# Tuning a minibinder against peptidase T

The target was an 83-residue portion of peptidase T, a peptide-cleaving enzyme from Escherichia coli. Its site comprised two strands, around Arg42–Arg50 and Tyr75–Asn82, along with helical residues such as Leu7, Phe57 and Met65 and the terminal Trp83.

Target sequence: MVNALSLAARIHAEVPADESPEMTEGYEGFYHLASMKGTVERADMHYIIRDFDRKQFEARKRKMMEIAKKVAKGYILIATLNW

Starting binder: SNYSNVMAFIDVDGKQLTLYLVVPESISRAEAERLLNEIVARAQARISEDSTAAEVRRIAAEIAREFGANVVVFEEDEDGEDGEVSVSITPKGN

The predicted pose of the binder on its target:
Amino acid sequence: MVNALSLAARIHAEVPADESPEMTEGYEGFYHLASMKGTVERADMHYIIRDFDRKQFEARKRKMMEIAKKVAKGYILIATLNW
Amino acid sequence: SNYSNVMAFIDVDGKQLTLYLVVPESISRAEAERLLNEIVARAQARISEDSTAAEVRRIAAEIAREFGANVVVFEEDEDGEDGEVSVSITPKGN
């Protein structure tokens, strides 16, 4: 059985702690864990990701996915859908 | 129907939905591809030409959760470059 809280905590531990709103100022980008709740069975995490440079903002999204890949010791599949 | 070790990242940019599945090595690539294709197919059936980005994000997240996957949704704030990422980790459906 996968403990959802443990998985959430491991993901957050890999998020750059020095790039949080409390450690940044002005136009500096950050990752902000705004809320986290859960049980062994389910965890929900809500981040605010900020960056005023579009390329850097997209890189922050990719960083979250790479963290998840590292924690899972896995691989990534991608699909796109245009509507 | 229980993909508790899978994480689904959902990103919408303009009228393009991108789904990323983060899959543990214990799940074969063929099985992971079937899951991804099924999520896409179900999303396509529920998304209309008039769907907003917010609606598409919600639809994709709901479908991934029905499979028991953990969910991360990337959102942008209405007022700028700020985004909001929701991470929902559901190892097994209850």

The 94-residue binder began with its second strand paired to the target's Tyr75–Leu81 and its fourth to the target's Ala43–Ile49. All structures and binding effects described here were computed rather than measured. Each mutant added two edits to the best binder so far, called the parent sequence.

## The helices and loops

The first mutant combined Arg65Ala and Glu76Leu. Binder Arg65 had sat near the like-charged target Arg42, while Glu76, in a loop, had formed a salt bridge with target Arg54 and touched Phe57, close to Glu58. The mutant scored below the parent sequence and was dropped. Ala65 made no lasting contact, and Leu76 kept only Phe57. Losing the salt bridge may have cost more than relieving two repulsions gained.

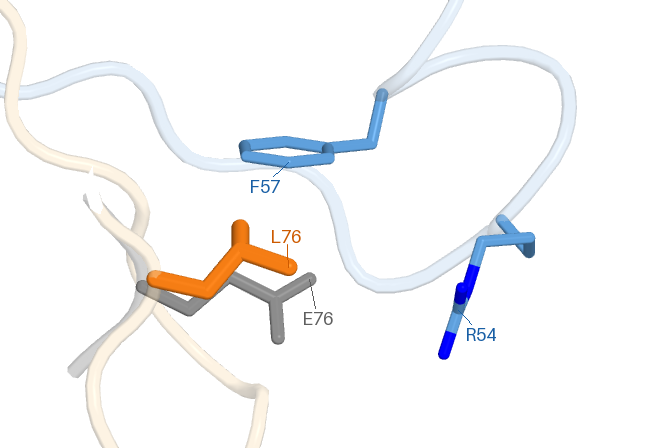
Glu76Leu beside Arg54 and Phe57, with the old side chain gray, the new one orange and target residues blue. In every panel, a dashed line is a polar contact in that particular model; the text goes by what most predictions agree on, which may be fewer bonds.

Leu36His and Ala53Val altered one helix each. Leu36 had rested on target Leu77, Ile78 and Ala79, and Ala53 had grazed target Trp83. Predicted binding was far weaker. His36 reached the same three residues and Val53 now pressed against Trp83, but a polar imidazole probably suited that greasy strand poorly.

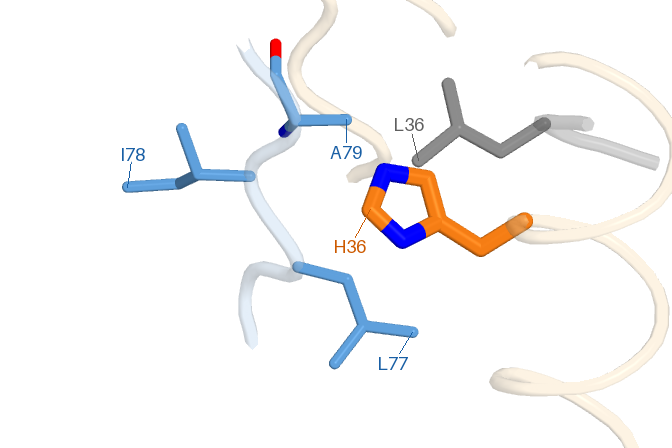
Leu36His against target Leu77, Ile78 and Ala79.

Glu25Gln came with Ser88Pro. Glu25, in a loop, had brushed target Lys73–Tyr75, and Ser88, in the fourth strand, had hydrogen-bonded to target Asp44. The pair was computed to be favorable and became the parent sequence. Gln25 remained peripheral and Pro88 had no stable partner, so the contacts did not explain the gain.

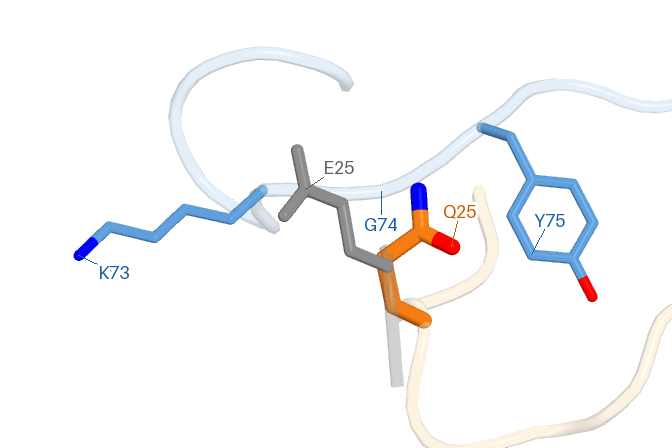
Glu25Gln near target Lys73, Gly74 and Tyr75.

## The sheet and its edges

Tyr20Glu was paired with Ser51Pro. On the second strand, Tyr20 had lain against target Met65, Ile76 and Ile78, while loop residue Ser51 had made a backbone hydrogen bond to target Trp83. The predicted effect was strongly negative, and the binder could not be placed reliably. Burying a carboxylate among hydrophobic residues was a likely cause, although proline could also have distorted the loop.

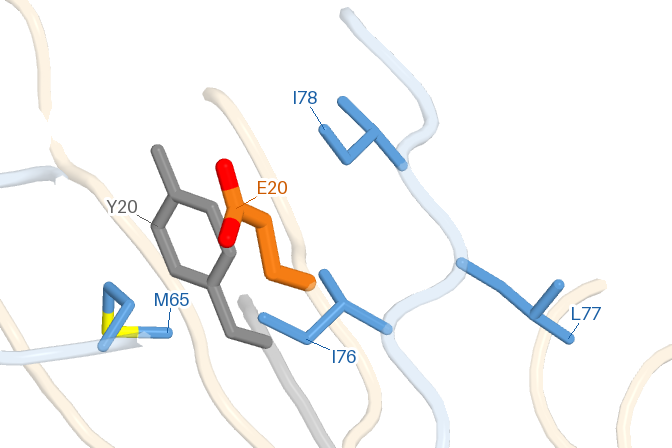
Tyr20Glu with target Met65, Ile76, Leu77 and Ile78.

Next came Val40Ala and Val73Asn. Helical Val40 had skimmed target Ala79 and Leu81. In this parent sequence's model, third-strand Val73 had paired with the backbone of target Met45 and Tyr47 and touched His46. The mutant scored far below it. Asn73 kept the backbone bonds but lost His46, Ala40 lost its light contacts, and the binder shifted. Both valines may have supported the fold as well as the interface.

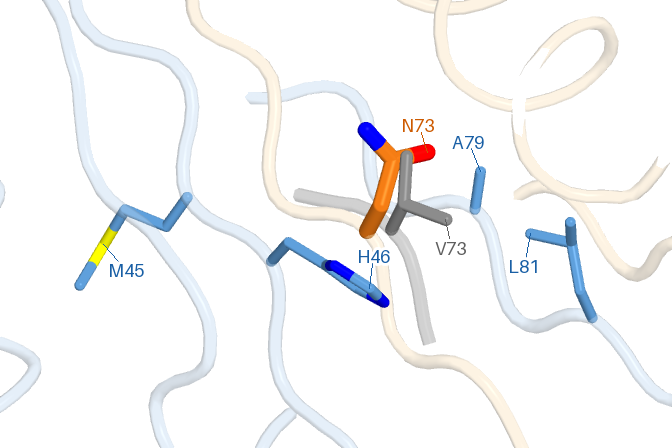
Val73Asn with target Met45, His46, Ala79 and Leu81.

Glu84Arg and Ser86Asp both fell on the fourth strand, where Glu84 had lacked a consistent partner and Ser86 had just reached target Tyr27 and Phe52. Predicted binding was stronger, and both edits were carried forward. Arg84 found no partner either, and Asp86 only grazed Phe52. Binder Val87 gained packing against target Tyr27, hinting at an indirect effect on how the strand lay.

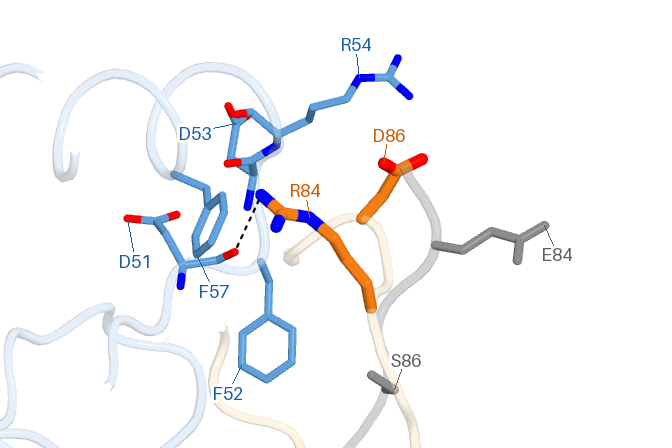
Glu84Arg and Ser86Asp near target Asp51–Arg54 and Phe57, with the old binder laid onto the new pose.

Leu19Ser and Pro24Ile followed. Leu19, in the second strand, had shared a backbone bond with target Ala79, and Pro24, in the following loop, had lightly touched target Ala72–Tyr75. The result was computed to be highly unfavorable, with no dependable binding mode. Serine can make the same backbone bond, so lost hydrophobic support for the strand, or a loosened loop, seemed more likely.

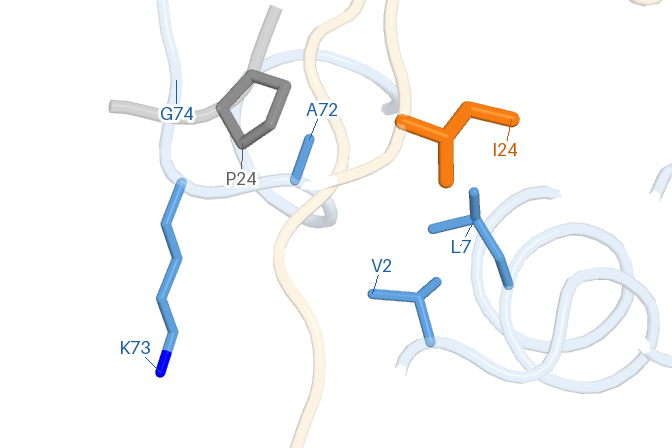
Pro24Ile near target Val2, Leu7 and Ala72–Gly74, with the mutant laid onto the earlier pose.

Arg84Glu restored the original residue and was joined by Pro91Ile, at the other end of the fourth strand. Neither Arg84 nor Pro91 had held a steady contact. This mutant scored above the parent sequence and replaced it. The pose shifted: Glu84 formed a salt bridge with target Arg50 and touched Ile48, while Ile91 settled against target Ala4, Leu7 and Ala8 and paired with the backbone of Ala43. Binder Val85 now paired with target Ile49, two residues along from its starting partner, Tyr47. Isoleucine offers both a branched hydrophobic side chain and the amide hydrogen that proline lacks, which plausibly favored this register, though the two edits were not separated.

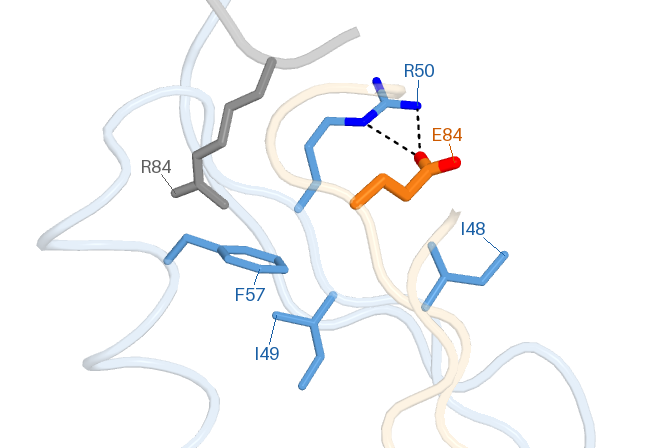
Arg84Glu with target Ile48, Ile49, Arg50 and Phe57, with the old binder laid onto the new pose.

## The loops and the two paired strands

Gln25Arg and Thr52Leu changed loop residues that had barely met the target, at Lys73–Tyr75 and Trp83 respectively. The predicted effect was large and negative, leaving the binder's position uncertain. Arginine might have been repelled by target Lys73, but such faint contacts explained little.

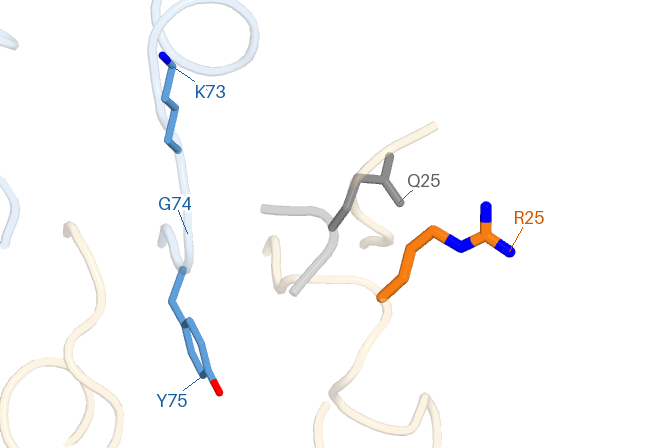
Gln25Arg beside target Lys73, Gly74 and Tyr75.

Lys15Asn and Glu76Asp also lay in loops. Lys15 had touched target Trp83 and bonded to its backbone. Glu76 now had a salt bridge with target Lys61, packed against Phe57 and remained near Glu58. Predicted binding was essentially unchanged, so the parent sequence stayed. Asn15 added a hydrogen bond to the Trp83 backbone, and Asp76 kept only the salt bridge. Unlike the earlier leucine, aspartate preserved the charge, perhaps the more useful feature there.

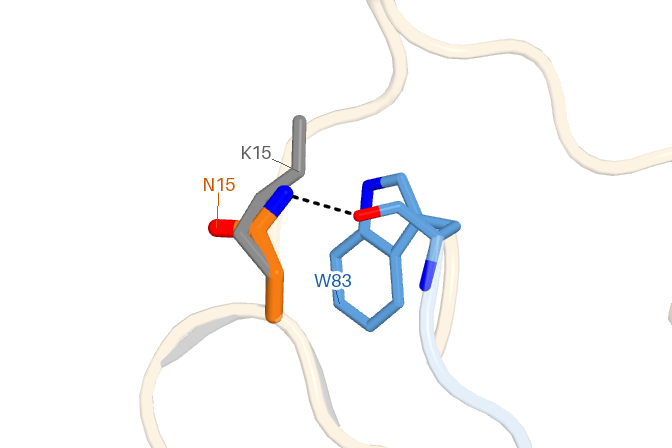
Lys15Asn next to target Trp83.

Tyr20Trp and Glu84Met changed one residue in each paired strand. Tyr20 had covered target Met65, Ile76 and Ile78, and Glu84 had touched target Ile48 and bridged to Arg50. Together they were computed to be unfavorable. Both new side chains kept the packing partners, but methionine could not form the salt bridge. That loss was the simplest explanation, although the larger indole may also have crowded its patch.

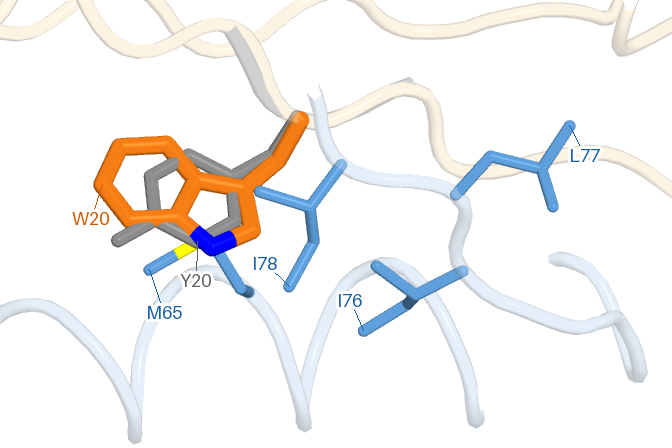
Tyr20Trp against target Met65, Ile76, Leu77 and Ile78.

Leu21Arg and Val87Ser involved the same two strands. Leu21 had paired with the backbone of target Leu77, while Val87 had paired with target Tyr47 and nestled against it and Ile49. The mutant fell far below the parent sequence in score and yielded no convincing complex. A charged residue and a small polar one probably removed the nonpolar support these strands needed.

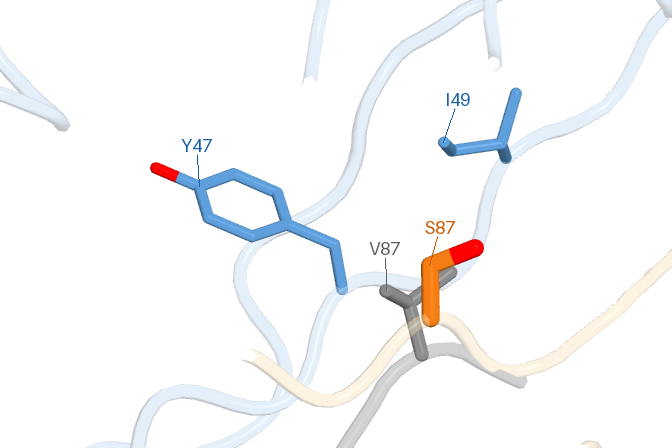
Val87Ser with target Tyr47 and Ile49.

## Around the target's termini

Ile47Arg was tried with Pro88Ala. Loop residue Ile47 had leaned on target Trp83, and Pro88 had brushed target Met45 and His46. Predicted binding weakened. Arg47 still touched Trp83, while Ala88 grazed only Met45. The indole may have preferred a compact hydrophobic neighbor, or proline may have helped set the strand's shape.

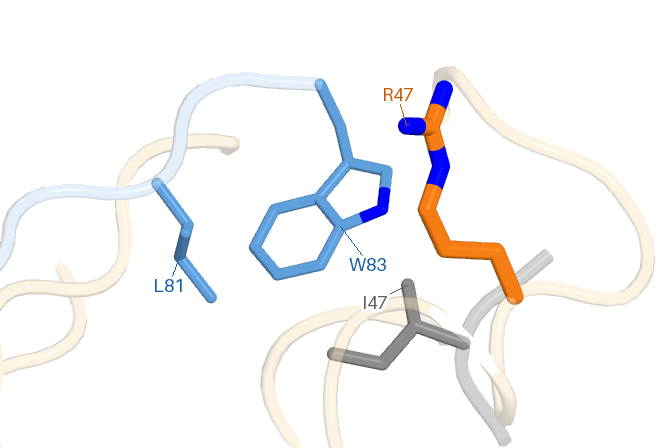
Ile47Arg near target Leu81 and Trp83.

Gly93Ser and Asn94Met altered the binder's tail. Gly93 had made a backbone bond with target Glu41, and Asn94 had touched and hydrogen-bonded to target Val2. The predicted effect was neutral, and neither edit was kept. Ser93 retained the Glu41 bond and added one to the Val2 backbone, while Met94 scarcely reached target Met1. Serine may have made up for what asparagine had supplied.

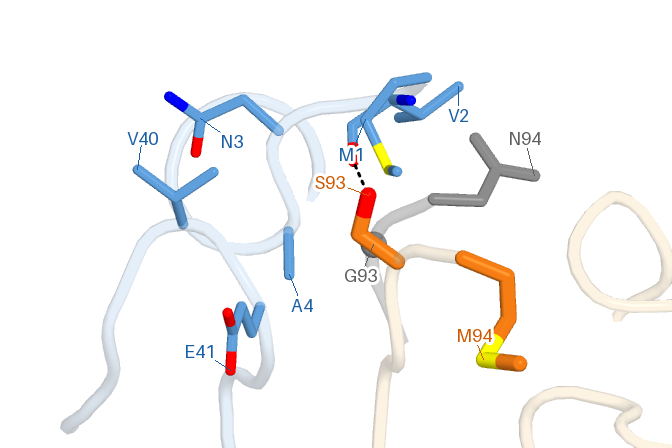
Gly93Ser and Asn94Met with target Met1–Ala4, Val40 and Glu41.

Phe9His and Leu17Phe sat on the first and second strands. Phe9 had contacted target Met64, Met65 and Ala68, and Leu17 had paired with and rested on target Leu81. The mutant scored about level with the parent sequence, which was retained. His9 kept only Met65, whereas Phe17 held Leu81 and extended to Trp83, so a loss and a gain may have canceled.

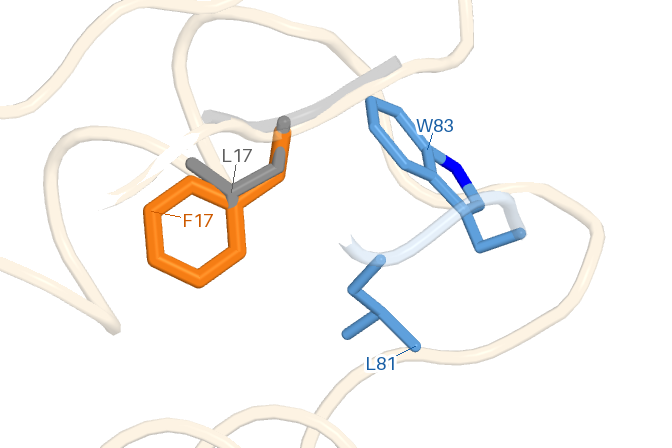
Leu17Phe against target Leu81 and Trp83.

Thr18Val and Ile47Val replaced residues that had packed against target Thr80 and Trp83, respectively. Predicted binding hardly moved, and these edits too were set aside. Val18, shaped much like threonine, kept Thr80, while Val47 only skimmed Leu81 and Trp83. The hydroxyl at 18 and close packing at 47 both appeared dispensable.

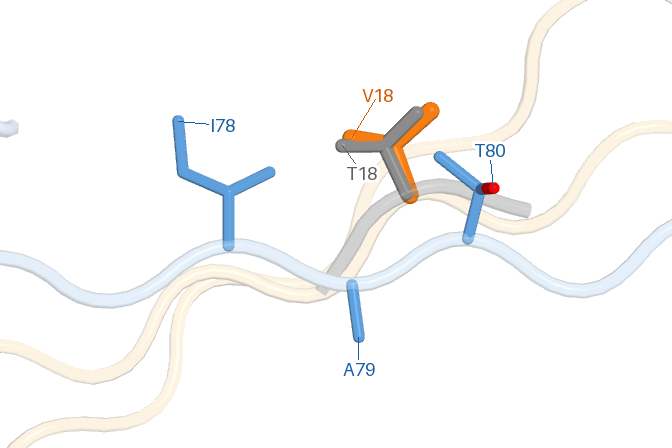
Thr18Val with target Ile78, Ala79 and Thr80.

## Near target Tyr75 and Phe52

Val23Tyr was combined with Asp82Trp. At the end of the second strand, Val23 had packed against target Tyr75 and paired with its backbone, while loop residue Asp82 had grazed target Phe52. The pair was computed to be strongly unfavorable. Trp82 gained packing on target Arg50 and Phe52, but Tyr23 lost steady contact, and binder Ile27 lost its hydrogen bond to target Tyr75. The bulky ring at 23 probably pried that corner open.

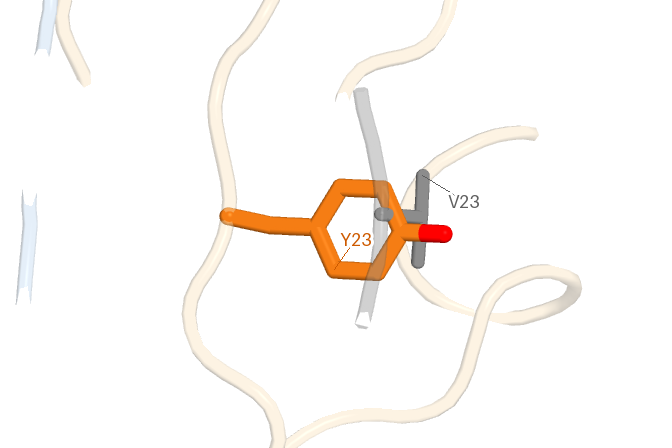
Val23Tyr, with the old binder laid onto the new pose and no target residue close enough to draw.

Gln25Leu and Gly83Gln changed two loops. Gln25 had hovered by target Lys73–Tyr75, and Gly83 had shared a backbone bond with target Asp51. Predicted binding was much weaker. Leu25 gained packing on Tyr75, but the pose shifted and Gln83 merely brushed Arg50. Binder Glu84 lost target Ile48, and binder Val85 lost Phe57 and its backbone bond to Ile49. Glycine's flexibility may have been needed to lead the fourth strand into register.

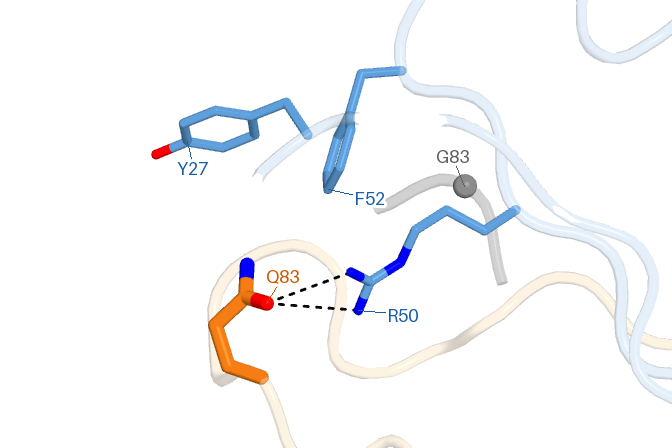
Gly83Gln near target Tyr27, Arg50 and Phe52, with the old binder laid onto the new pose.

## The whole interface

The best design was the Arg84Glu and Pro91Ile mutant, whose net edits were Glu25Gln, Ser86Asp, Ser88Pro and Pro91Ile. It scored far above the starting binder, with a confidently predicted interface in which Asp86 hydrogen-bonded to target His46.

Final binder: SNYSNVMAFIDVDGKQLTLYLVVPQSISRAEAERLLNEIVARAQARISEDSTAAEVRRIAAEIAREFGANVVVFEEDEDGEDGEVDVPITIKGN

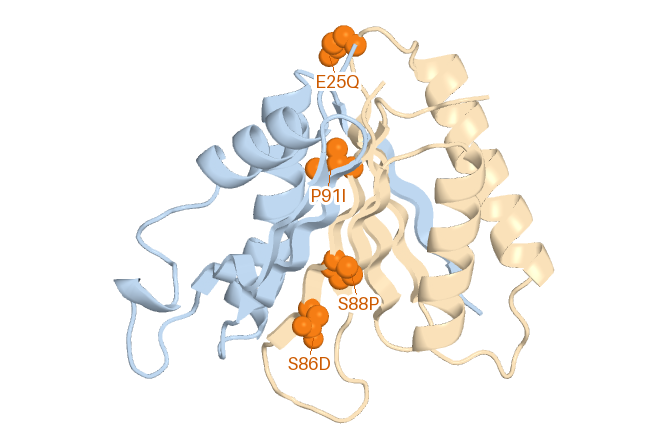
The final complex, with the target pale blue, the binder pale orange and side chains that differ from the start as orange spheres.

The predictions favored a binder that paired with both target strands and backed those hydrogen bonds with hydrophobic side chains. Along target Tyr75–Leu81, that meant leucines at binder positions 19, 21 and 36, a compact valine at 23, and Tyr20 over target Met65, Ile76 and Ile78. Along target Ala43–Asp51, it meant glycine at binder position 83, valines at 85 and 87, and Ile91 against target Ala4, Leu7 and Ala8. Acidic residues at binder positions 76 and 84 complemented target Lys61 and Arg50.

Binder positions 9, 15, 17, 18, 93 and 94 appeared more tolerant, and 47 accepted a smaller hydrophobe. Because edits came in pairs, each assignment remained an inference. Overall, the predictions argued against polar or charged replacements for the supporting hydrophobes, removing either salt bridge, and adding bulk at 23 or 83.